Student: Which surface does this nanobody cover on its target, a Priestia protein containing an RNA polymerase sigma-70 region 2 domain?

Target: MNNDLLLIQEIKIRKKEALHQLYNRYELLLYRLVYSAVKDPHACESILTELFKEIWHSPDLLVKERTLSLSLCKQCVKNIKKHIQNSERISS

Starting nanobody: QVQLVESGGGLVQPGRSLRLSCAASGYISGFLKAAWYRQAPGKQRELVASIIVLDSTEYADSVKGRFTISRDNGKNTVYLQMNSLKPEDTAVYYCNVGLGNYWGQGTQVTVSS

Structure prediction before any mutation:
Amino acid sequence: MNNDLLLIQEIKIRKKEALHQLYNRYELLLYRLVYSAVKDPHACESILTELFKEIWHSPDLLVKERTLSLSLCKQCVKNIKKHIQNSERISS
Amino acid sequence: QVQLVESGGGLVQPGRSLRLSCAASGYISGFLKAAWYRQAPGKQRELVASIIVLDSTEYADSVKGRFTISRDNGKNTVYLQMNSLKPEDTAVYYCNVGLGNYWGQGTQVTVSS
């Protein structure tokens, strides 16, 4: 049975296939979250690209909350907020 | 925005190879995911291959070992190398990049038995 704990463990031992499976499992949830806040497909792509690079470099992000989905969403929200703040400073 | 043009399809004999290309216009640098889908008449569209950031790849079981997805970000192009083609591979092949919002027009691949 494939589960979130197995994905996290495989990412920690540097299996890129597990990063791919994480993306596949959560892509719709994360896209809906980012798009609801940003409304720009290019920005969504950039925010999610950075999220998955962060996860690869710091897999401990995946275990910060009670569930994997909550850990992903929390980090995603942090990245959304950073994007909005940078956009407001630059474009004002 | 981003427009995608697939090419490289055609009619080939079983056992032969084709290389599909998907050229993107506009900005695609840093796309999280690119993928090839296919749809045979009367069937649902199915994922054939995908590639995500850091070049991790995934393949449908039916094409593993025969098909290879790759990309060249410098040319804004995604490729599908299709070897050992079978009649069952006959379908329209679609390129998809980004988070499902950018699709090509499709290119027909026909493998005659």

Tutor: A helical face, where L19, Y23, L48 and W56 lie among polar residues such as H20, N24 and E45. All structures and binding verdicts here come from computation, not experiment. Numbering is sequential along each chain, not by an antibody scheme, and replacements are always in the binder.

Student: Is F31V+E58P likely to hurt the interaction?

Tutor: Yes, badly, by prediction. Binder F31 in CDR1 rests against target E45, while binder E58 in CDR2 touches target H20 and hydrogen-bonds to N24. The mutant has no reliable placement, so neither replacement can be singled out.

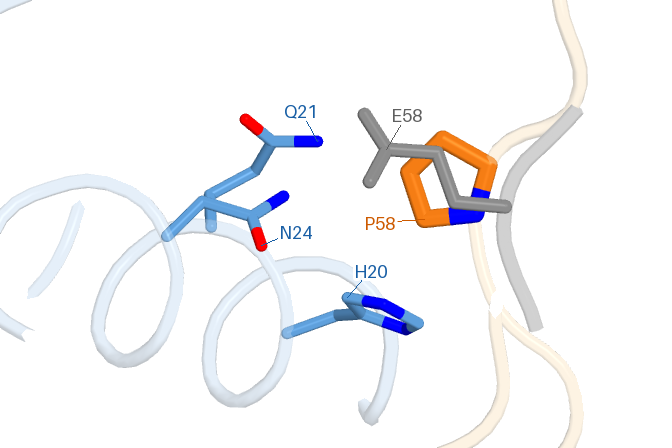
E58P overlaid on the earlier pose near target H20 and N24, with the old side chain gray, the new orange and target residues blue. Each close-up shows one of several predicted models, with close polar atoms joined by dashes; only those that persist from model to model count as bonds in the text.

Student: Does S50Y+V53Q tighten or loosen binding?

Tutor: It loosens predicted binding greatly, leaving the pose uncertain. In CDR2, S50 hydrogen-bonds to target H20 and V53 touches target K53. Larger side chains may crowd these spots.

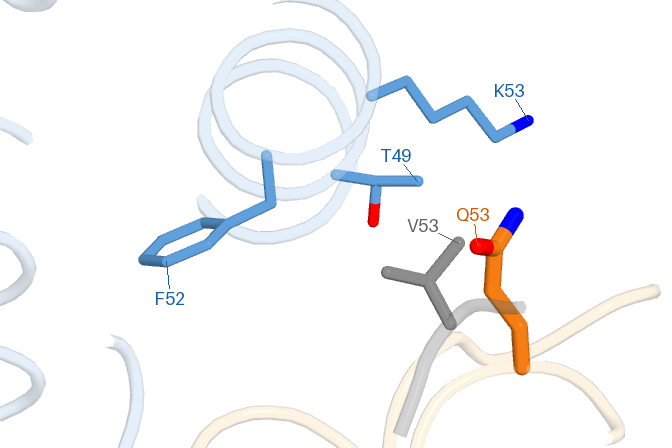
V53Q overlaid on the earlier pose near target T49, F52 and K53.

Student: Is S29R+I52F+E58I harmful?

Tutor: No, likely beneficial, and it becomes the current lead. The new ring at CDR2 position 52 keeps target L19, H20 and Y23 and also reaches the target's own F52, plausibly filling a hydrophobic patch. Binder I58 gives up the bond to target N24 but lies against E17 and H20. Binder R29 in CDR1 makes no lasting contact.

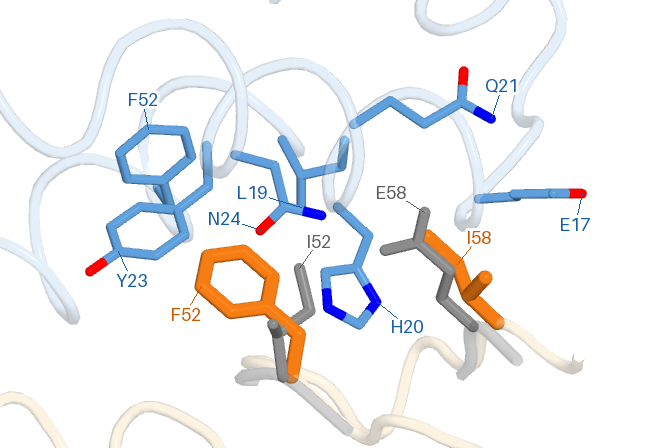
I52F+E58I beside target E17, L19, H20, Y23 and F52.

Student: Which binds more tightly, K33Y+L54G or the current lead?

Tutor: The current lead, by a wide predicted margin. The mutant finds no dependable pose. It removes the salt bridge from CDR1's K33 to target E27, and the CDR2 leucine that covers target K53 and W56.

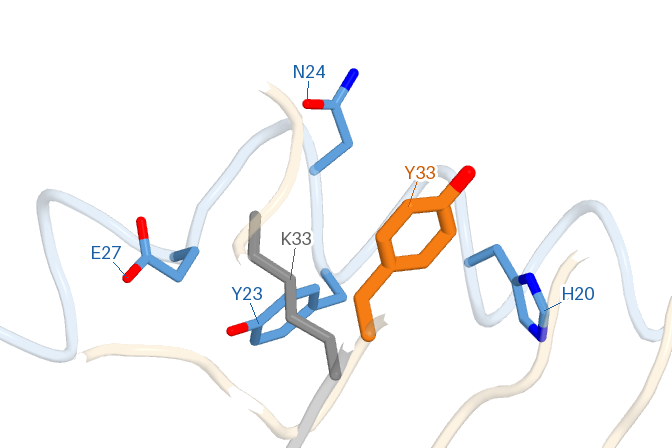
K33Y beside target Y23, N24 and E27.

Student: Would K33Y+V53Y+L54E hurt?

Tutor: Yes, it likely does, and its placement is unclear. Besides changing binder K33, it enlarges a valine touching target T49 and K53 and puts a charge where leucine meets target W56. Any of these could contribute.

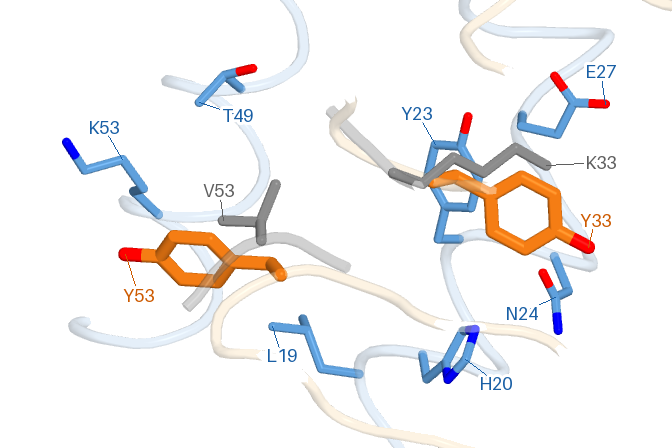
K33Y+V53Y near target Y23, E27, T49 and K53.

Student: With I58K+L99R+N101S, is binding tighter or looser?

Tutor: Looser, the prediction says, with no trustworthy pose. Charges replace two hydrophobic contacts: binder I58 against target E17 and H20, and CDR3's L99 against target Y31, C44 and E45. Nearby acids apparently do not guarantee a welcome for positive charge. Binder N101 has no stable contact to lose.

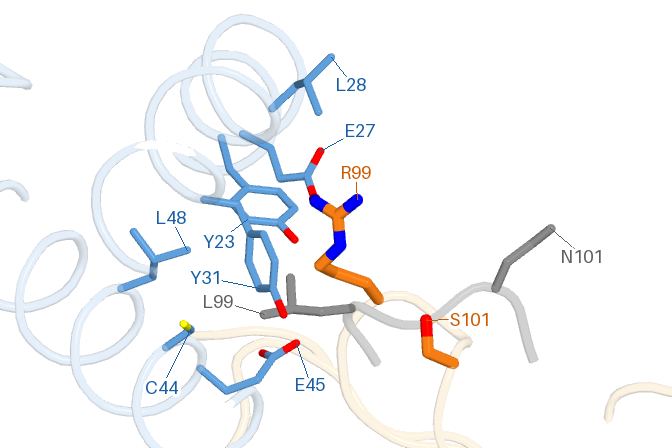
L99R+N101S near target E27, Y31, C44 and E45.

Student: Is F52R+L99S detrimental?

Tutor: Yes, likely so. The binder docks differently, with R52 forming a salt bridge to target E17 and keeping H20 but leaving L19, Y23 and F52. Binder S99 loses steady contact. One ion pair seems poor compensation for that packing.

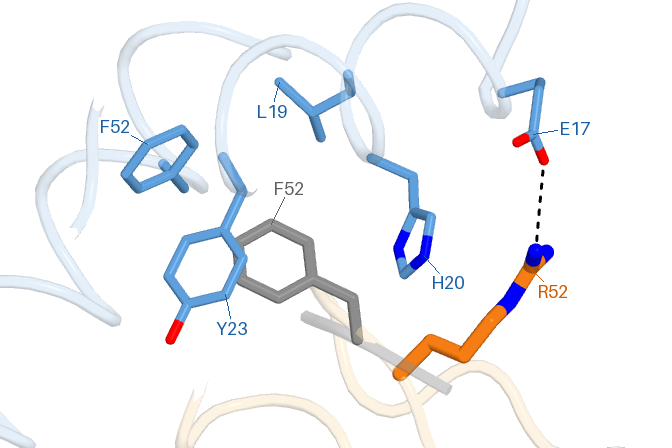
F52R near target E17, L19, H20 and Y23.

Student: How does I51H compare with the current lead?

Tutor: The current lead is predicted to bind more tightly. Either side chain at this CDR2 position only grazes target H20, so the effect looks indirect. The pose shifts, and despite some new contacts, binder Y27 and L32 lose hydrogen bonds to target E45, and binder K33 loses its salt bridge.

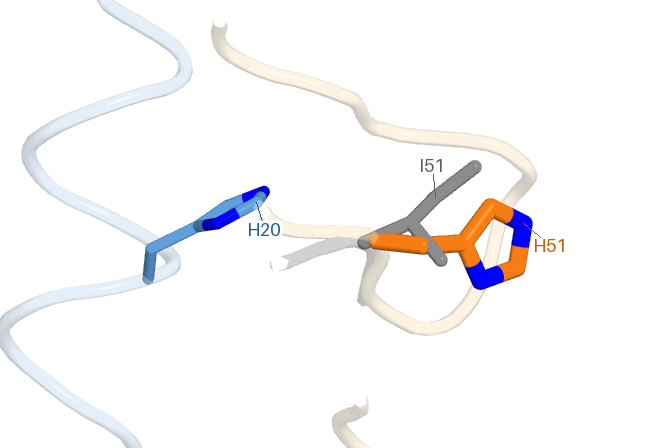
I51H near target H20.

Student: Does K33S alone hurt?

Tutor: Yes, severely in the prediction, and no clear pose remains. Lysine lies along target Y23 and pairs with E27; serine is probably too short to do either job.

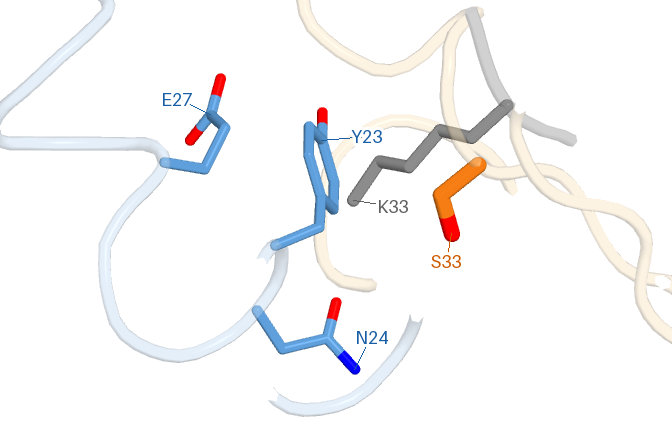
K33S near target Y23, N24 and E27.

Student: Does K33Y+S56V strengthen or weaken binding?

Tutor: It weakens predicted binding, again without a settled pose. The salt bridge goes, and CDR2's S56, which touches target K16, loses its hydroxyl. Their separate effects are unknown.

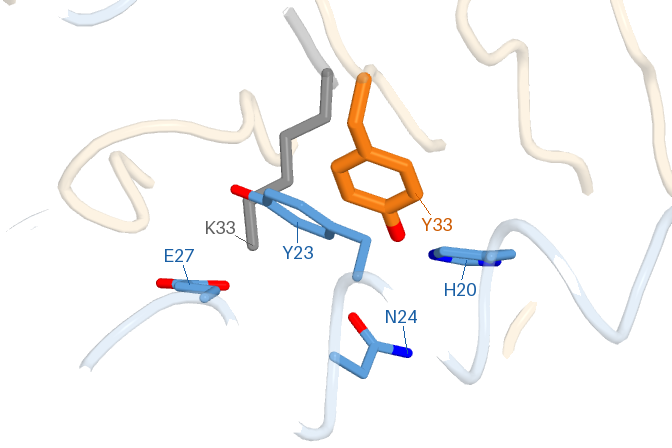
K33Y beside target H20, Y23, N24 and E27.

Student: Is F52I+I58E likely to do harm?

Tutor: Yes, it likely is. Both positions revert while binder R29 stays. Binder I52 now touches only target H20, which binder E58 merely brushes. This suggests the earlier gain owes something to one or both hydrophobic replacements.

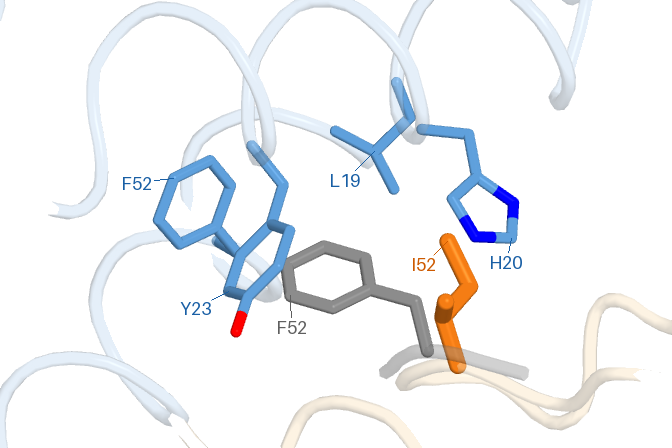
F52I beside target L19, H20, Y23 and F52.

Student: Which is tighter, L32I+S56D or the current lead?

Tutor: The current lead, as modelled. In CDR1, I32 keeps leucine's contacts with target Y23, E45, L48 and T49, and binder D56 still touches target K16. Other contacts reshuffle, with binder Y27 losing its bond to target E45, but no clear cause emerges.

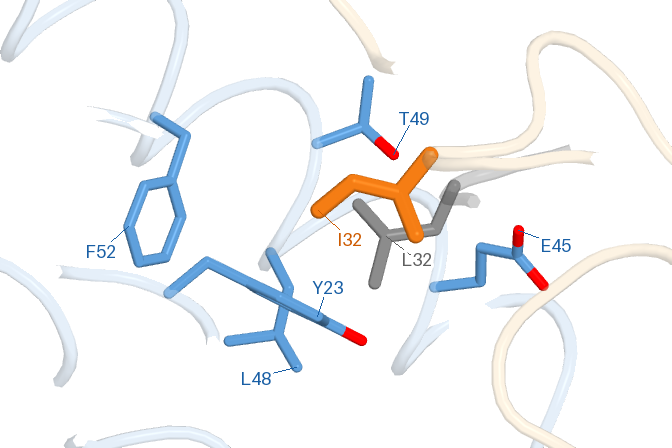
L32I among target Y23, E45, L48 and T49.

Student: Would L54F+I58T damage the interaction?

Tutor: Yes, probably. Binder F54 adds target L19, but binder T58 loses target E17 and scarcely reaches H20. The two F52 rings also separate, and binder L32 leaves target L48. Extra contact in one spot may cost packing elsewhere.

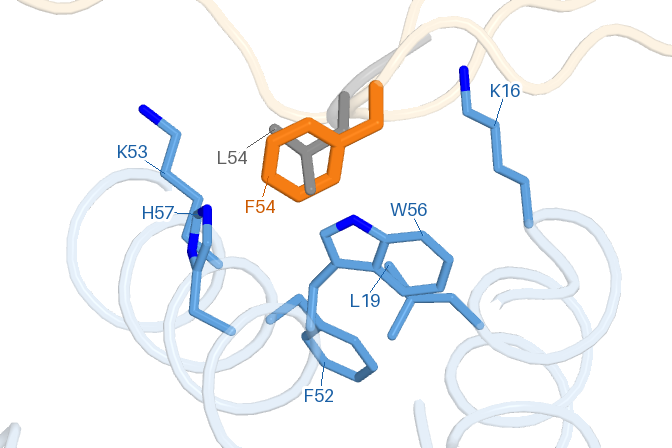
L54F near target K16, L19, K53 and W56.

Student: Is binding tightened or loosened by Y27H+V53S?

Tutor: Loosened, by prediction, with the pose in doubt. CDR1's Y27 touches target H42 and hydrogen-bonds to E45, which a shorter histidine may miss. Serine also removes the binder's hydrophobic contact with target T49 and K53.

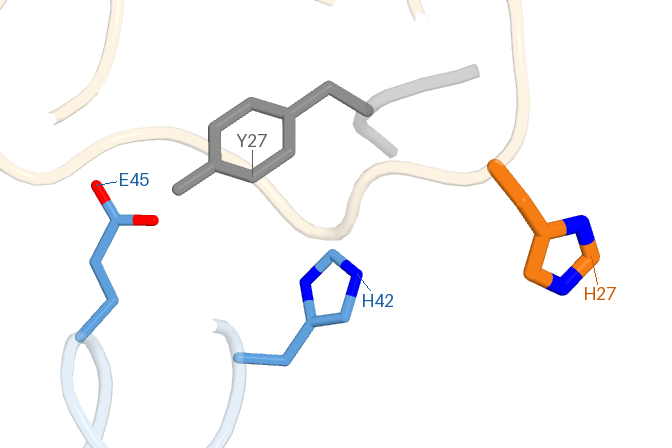
Y27H overlaid on the earlier pose near target H42 and E45.

Student: Is K33Y+S50D harmful?

Tutor: No, likely beneficial, so this mutant becomes the current lead. Binder Y33 gives up the salt bridge but lies against target Y23 and N24. Binder D50 keeps the hydrogen bond to target H20 and now packs against it, while binder S56 regains a bond to that histidine. K33Y fares poorly with its other partners, so aspartate may support it, or those partners may cause the losses. Neither replacement appears alone.

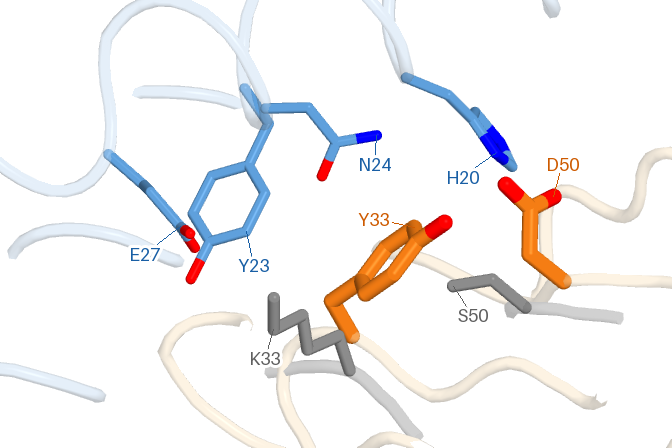
K33Y+S50D beside target H20, Y23, N24 and E27.

Student: Which binds more tightly, L99P or the current lead?

Tutor: L99P, by a large predicted margin, and it is kept. In the current lead, leucine touches only target Y31; proline also reaches E45 and L48. The backbones of binder G100 and N101 now hydrogen-bond to target E27, and binder Y33 bonds to target N24. Proline's rigid ring plausibly holds CDR3 in a shape that fits.

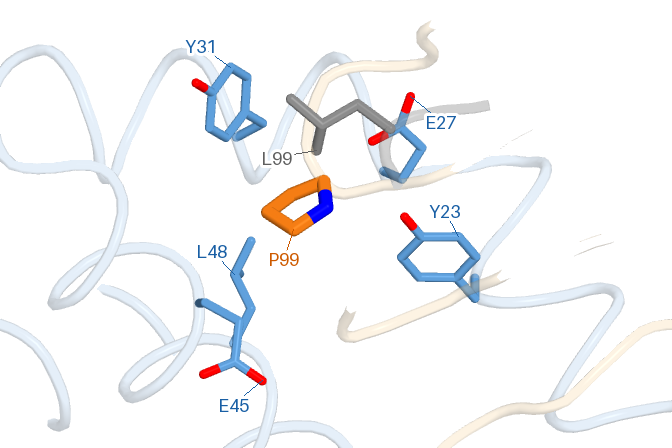
L99P among target Y23, E27, Y31, E45 and L48.

Student: Which design is best overall?

Tutor: That mutant, carrying S29R+K33Y+S50D+I52F+E58I+L99P. It has a confidently modelled interface and is predicted to bind far better than the start.

Final nanobody: QVQLVESGGGLVQPGRSLRLSCAASGYIRGFLYAAWYRQAPGKQRELVADIFVLDSTIYADSVKGRFTISRDNGKNTVYLQMNSLKPEDTAVYYCNVGPGNYWGQGTQVTVSS

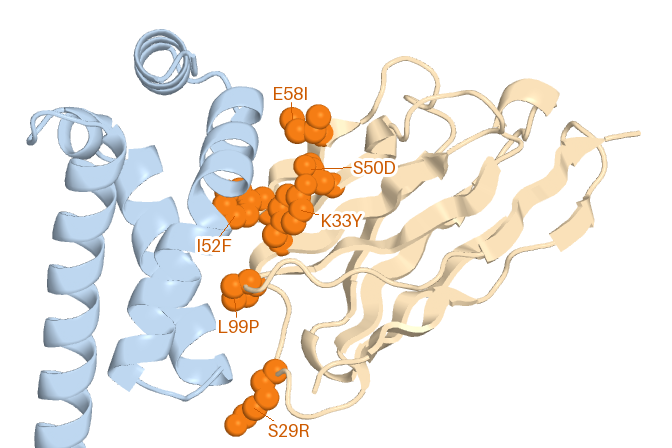
The final complex, with the target pale blue, the binder pale orange and changed side chains as orange spheres.

Student: What does this target want from a binder?

Tutor: The predictions favor hydrophobic packing ringed by hydrogen bonds. The binder's core is F52 against target L19, H20, Y23 and F52, and L32 against target Y23, L48 and T49, flanked by aliphatic side chains at binder 53, 54 and 58. Target H20 suits small polar partners, binder D50 and S56, and target N24 suits binder Y33, at least alongside D50. The clearest single gain is proline at binder 99, with the following backbone bonding to target E27.

They disfavor serine at binder 33, histidine at 51, and combinations that put charged or small polar residues at 52, 54, 58 or 99, though those combinations leave individual blame uncertain.